Designing a nanobody against a Clavulina thioredoxin domain-containing protein

Target, from Clavulina sp. PMI_390 (possibly one domain of the protein): MSVQVEPIEDFNQYKELVDSGDTIVLAFCIPVTPEASRLLSILTREADRANSHGAEVKLFEVDPFRLKEIADDCNVKRTPAVVAFKDCKESGRVTGFNPQEIEEMMRKLY

Starting nanobody: QVQLVESGGGLVQAGGSLRLSCAASGFTSIYPTVWWYRQAPGKEREWVAAILIPIGKTWYADSVKGRFTISRDNAKNTVYLQMNSLKPEDTAVYYCNVDLLLDDDRFIDYWGQGTQVTVSA

The site centres on a helical stretch of the target from Pro34 to Asp48, flanked by its N-terminus, Val32, Glu61 and the region from Phe97 to Glu103. All three binder CDR loops reach it. Numbering is sequential along each chain, without an antibody scheme.

All structures and binding outcomes here are model predictions, and none comes from an assay. Each candidate alters the reference, the best design so far. Residues belong to the binder unless marked as the target's.

1. Problem: How does p.Pro54Ala/p.Asp105Glu fare against the starting design? Solution: It ranks lower and is dropped. In CDR3, Glu105 keeps the salt bridge to target Arg45, but now lies near target Glu46 as well as Glu103, so added repulsion may be the cost. Position 54, in CDR2, only grazes target Ser2 either way.

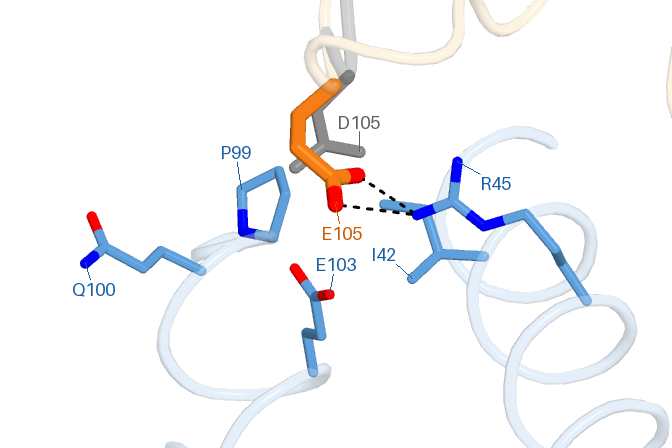
p.Asp105Glu near target Arg45 and Glu103, with the old side chain gray, the new one orange and target residues blue. Here and below, any dashes link polar atoms that lie close in one sampled model; the text counts only contacts that most of the models share.

2. Problem: What does p.Ile53Val/p.Asp105Asn/p.Asp109Asn do? Solution: Computed binding goes up, making this the reference. Neutral Asn105 hydrogen-bonds to target Arg45 and Glu103, plausibly helping by replacing a repulsion, though no substitution is tested alone. Asn109 gives up a salt bridge to target Arg38, and position 53 stays off the interface.

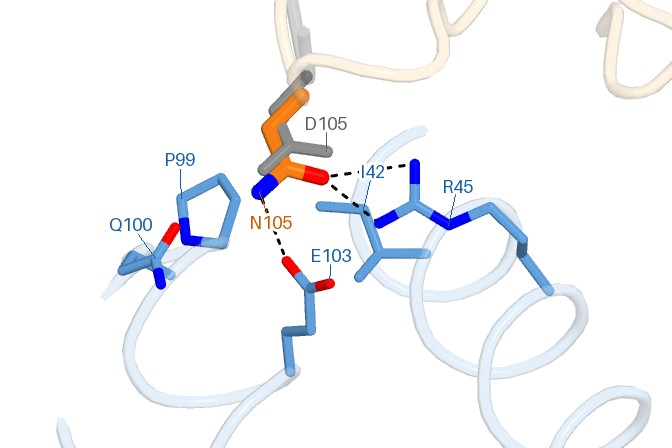
p.Asp105Asn with target Arg45, Pro99 and Glu103.

3. Problem: Where does p.Pro32Lys/p.Thr33Ile/p.Leu100Asp/p.Asp103Pro land? Solution: It comes out ahead in the prediction and becomes the reference. In CDR1, Ile33 trades a hydrogen bond to target Ser41 for packing against it and retains target Ser37. Pro54 now meets target Thr44. The other substituted positions make little or no contact, so the source of the gain is uncertain.

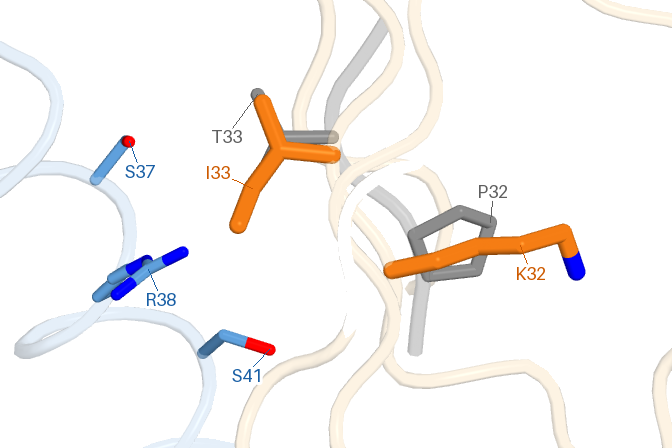
p.Thr33Ile and p.Pro32Lys with target Ser37, Arg38 and Ser41.

4. Problem: How does p.Tyr31Arg/p.Ile33Leu/p.Leu52Pro/p.Phe107Trp compare? Solution: It ranks far lower and is discarded. The model cannot place it reliably. All the replaced residues pack against the target's central helix, and Arg31 could bring a positive charge near target Arg45, but the blame cannot be divided.

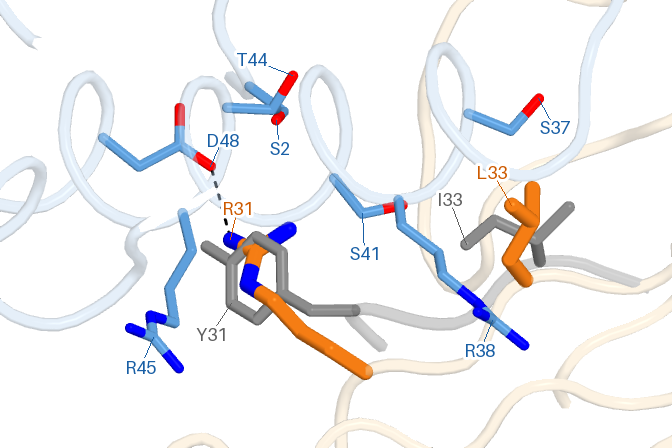
p.Tyr31Arg and p.Ile33Leu with target Ser37, Ser41, Arg45 and Asp48.

5. Problem: What follows from p.Trp59Ser/p.Leu101Tyr? Solution: Computed binding goes down sharply, so the reference stays. Ser59 still touches target Val32, while Tyr101 keeps target Ile42 and Arg45 and adds a hydrogen bond to the latter. These contacts do not explain the fall, although serine offers much less nonpolar surface than tryptophan.

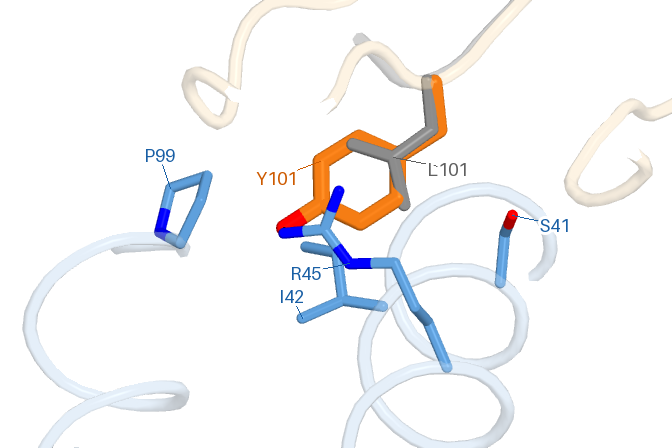
p.Leu101Tyr with target Ile42 and Arg45.

6. Problem: And p.Ile55Val/p.Phe107Tyr? Solution: It ranks about level and is not adopted. The shorter Val55 leaves the target's N-terminus for target Thr44. Tyr107 loses target Ile42 but keeps target Arg38 and Phe97, adding a hydrogen bond to the Arg38 backbone. Gains and losses may cancel.

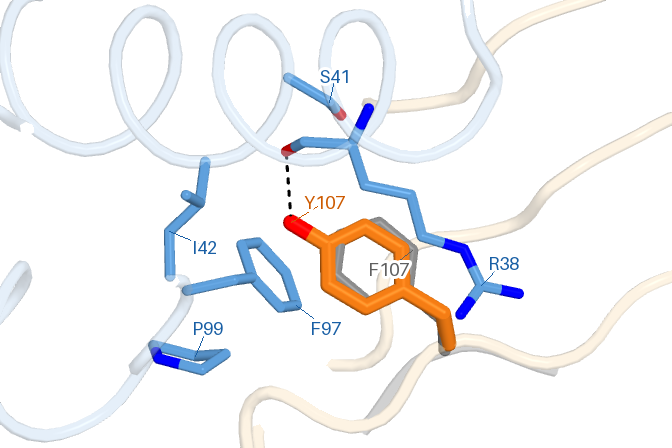
p.Phe107Tyr with target Arg38, Ile42 and Phe97.

7. Problem: How does p.Ile33Asn/p.Ile55Leu/p.Leu101Tyr/p.Phe107Val perform? Solution: It comes out far behind in the prediction and is set aside. No dependable complex emerges. Asn33 makes a packing position polar, and Val107 removes the ring that lies against target Arg38, Ile42 and Phe97. Either could contribute, as could the other substitutions.

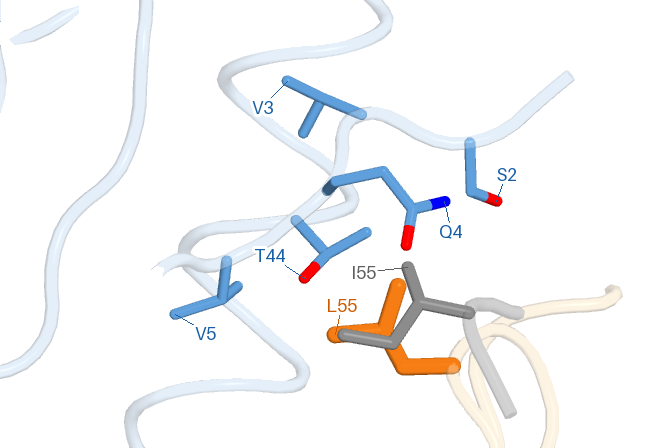
p.Ile55Leu with target Ser2, Gln4 and Val5.

8. Problem: What happens with p.Tyr31Asn/p.Phe107Tyr? Solution: It ranks much lower, leaving the reference in place. Tyr31 spans target Thr44, Arg45 and Asp48 and hydrogen-bonds to the last, whereas Asn31 reaches only Arg45. Since Tyr107 is tolerated in candidate 6, the loss of the ring at 31 is the likelier cause.

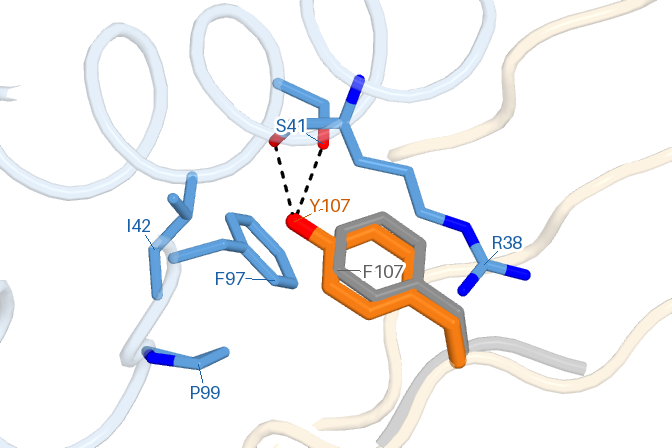
p.Phe107Tyr with target Arg38, Ser41 and Phe97.

9. Problem: What is the effect of p.Lys32Arg/p.Ile33Lys/p.Leu52Tyr/p.Ile55Val? Solution: Computed binding goes down steeply, and nothing is kept. Leu52 rests on target Leu40 and Ser41, but Tyr52 finds no stable contact, perhaps because it is too bulky. Lys33 loses target Ser41 and Val55 merely brushes target Gln4, so packing thins in both CDR1 and CDR2.

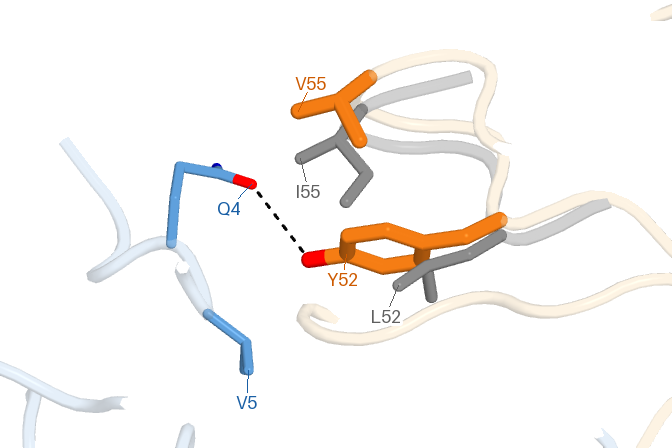
p.Ile55Val and p.Leu52Tyr with target Gln4 and Val5, the old binder overlaid on the new pose.

10. Problem: Where does p.Tyr31Ser/p.Asp99Glu/p.Asn105Glu rank? Solution: It ranks far lower and is dropped. Its placement is uncertain, so only the old contacts offer clues. Ser31 lacks the ring, Glu99 lengthens the salt-bridge partner of target Arg38, and Glu105 may restore repulsion with target Glu103.

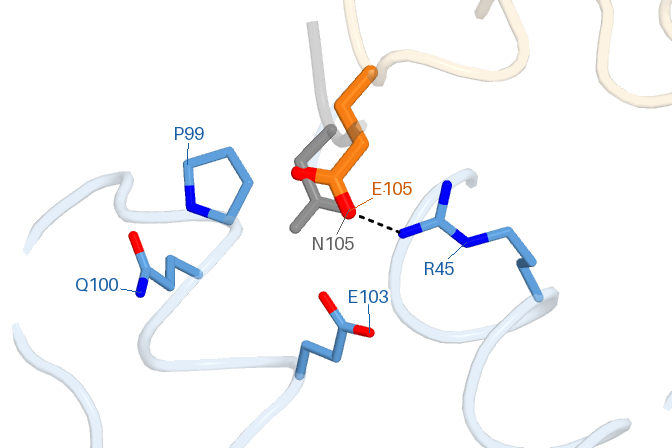
p.Asn105Glu with target Arg45, Gln100 and Glu103.

11. Problem: What does p.Ile108Thr/p.Asn109Val bring? Solution: It comes out ahead in the prediction and takes over as reference. Position 108 has no lasting contact before or after, and Val109 only skims target Arg38. The contacts leave the gain unexplained, though an effect on CDR3 shape is possible.

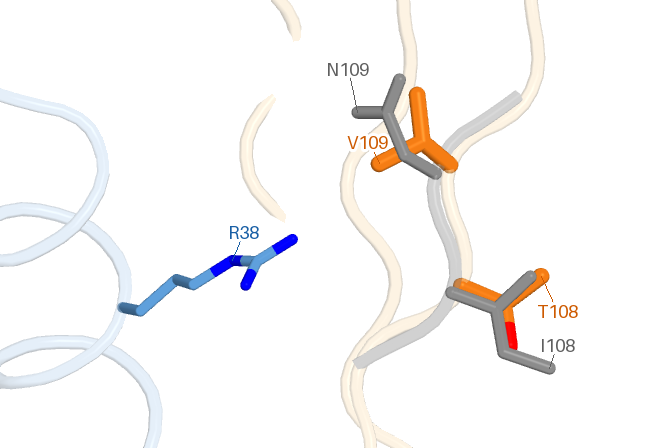
p.Asn109Val and p.Ile108Thr with target Arg38.

12. Problem: How does p.Tyr31Leu/p.Leu52Lys/p.Asp99Arg/p.Leu101Glu fare? Solution: Computed binding goes down heavily, and the reference holds. The model settles on no reliable arrangement. Arg99 would face target Arg38 with a like charge, while Lys52 and Glu101 would put charges against target Leu40 and Ile42. Any of these, or losing Tyr31, could be costly.

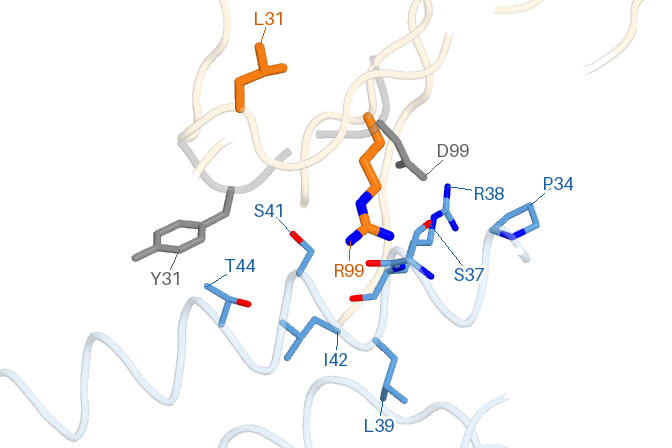
p.Asp99Arg and p.Tyr31Leu with target Arg38, Ser41 and Thr44, the variant overlaid on the earlier pose.

13. Problem: What about p.Trp35Met/p.Lys57Tyr/p.Leu101Gln? Solution: It falls far behind in the prediction and is discarded. Again the docking is uncertain. The substitutions remove the ring against target Pro34, the charge paired with target Glu61 and the leucine against target Ile42, and their effects cannot be separated.

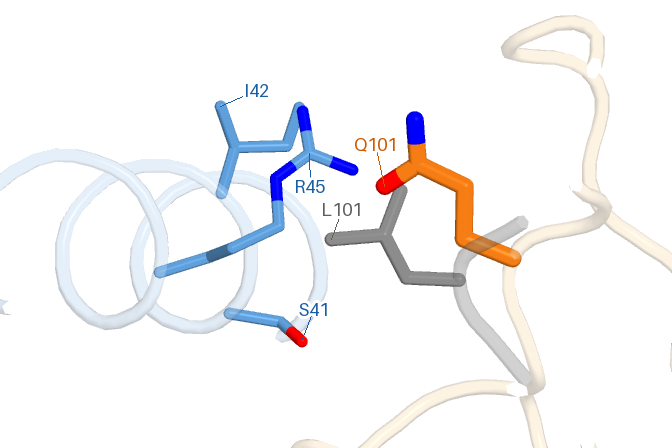
p.Leu101Gln with target Ser41, Ile42 and Arg45, the variant overlaid on the earlier pose.

14. Problem: How does p.Pro54Ala/p.Leu102Gly/p.Thr108Ala compare? Solution: Computed binding is essentially unchanged, and the reference stays. Position 102 hydrogen-bonds to target Arg45 through its backbone, which glycine preserves. Ala54 loosens the contact with target Thr44, and Ala108 remains off the interface. These side chains appear to matter little.

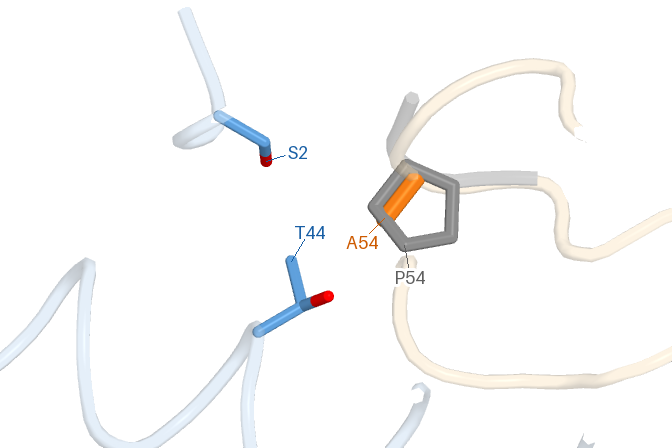
p.Pro54Ala with target Ser2 and Thr44.

15. Problem: What comes of p.Ile55Thr/p.Leu101Asp? Solution: It ranks far lower and is not kept. No trustworthy complex is predicted. Both substitutions make packing residues polar, one facing target Gln4 and Val5, the other target Ile42 and Arg45. Although aspartate could pair with that arginine, losing nonpolar contact may outweigh any benefit.

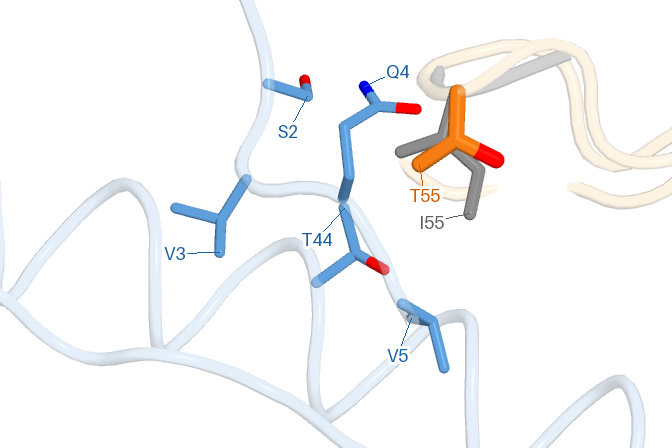
p.Ile55Thr with target Gln4 and Val5, the variant overlaid on the earlier pose.

16. Problem: Where does p.Tyr31Trp/p.Lys32Ser/p.Pro54Tyr land? Solution: It comes out behind in the prediction, so the reference stands. Trp31 still covers target Thr44, Arg45 and Asp48, but the hydrogen bond to Asp48 now comes from Tyr54, and Ser32 makes no stable contact. Keeping a ring may explain why this loss is milder than with other replacements of Tyr31.

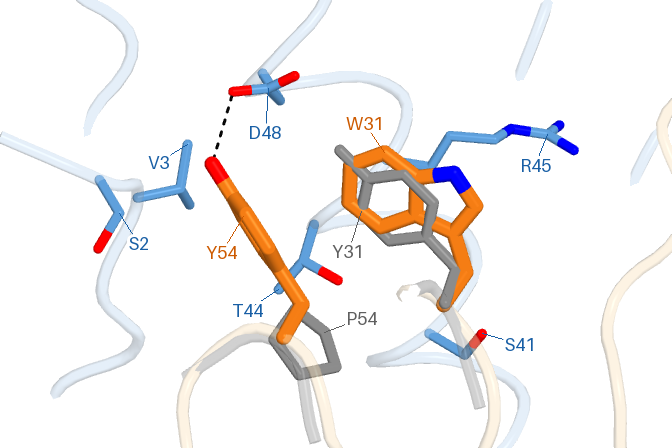
p.Tyr31Trp and p.Pro54Tyr with target Thr44, Arg45 and Asp48.

The best design is candidate 11, which carries forward the substitutions of candidates 2 and 3, with valine superseding Asn109. It ranks far higher than the start, and its interface is predicted with confidence.

Final nanobody: QVQLVESGGGLVQAGGSLRLSCAASGFTSIYKIVWWYRQAPGKEREWVAAILVPIGKTWYADSVKGRFTISRDNAKNTVYLQMNSLKPEDTAVYYCNVDDLLPDNRFTVYWGQGTQVTVSA

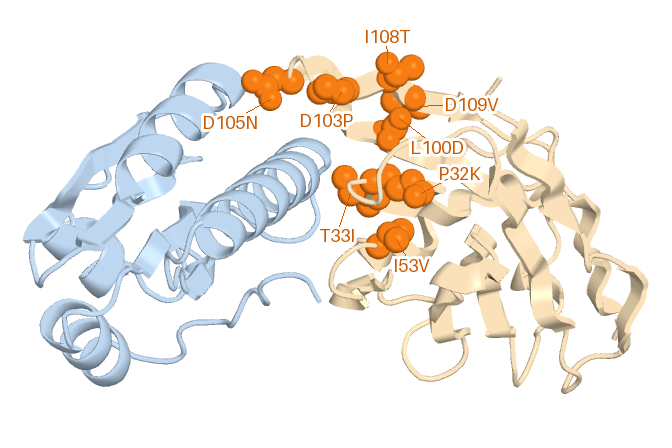
The final complex, with the target pale blue, the binder pale orange and side chains that differ from the start as orange spheres.

The predictions favor a binder that covers the target's central helix with nonpolar side chains and places polar groups selectively. Because substitutions come in groups, each preference is an inference. Tyr31 suits target Thr44, Arg45 and Asp48, offering both a ring and a hydrogen bond. Aliphatic residues suit the neighbouring surfaces: Ile33 on target Ser37 and Arg38, Leu52 on target Leu40 and Ser41, and Leu101 on target Ile42 and Arg45. Position 107 takes phenylalanine or tyrosine against target Arg38 and Phe97, and position 55 isoleucine or valine. Trp35, Trp47 and Trp59 cover the patch around target Val32 and Pro34.

The favored designs keep Asp99 paired with target Arg38 and Lys57 with target Glu61, but use neutral Asn105 between target Arg45 and Glu103. Positions 54, 102 and 108 appear to tolerate small side chains. The predictions argue against an acid at 105, a positive charge at 99, a small residue at 31, and polar or bulky replacements for the leucines at 52 and 101.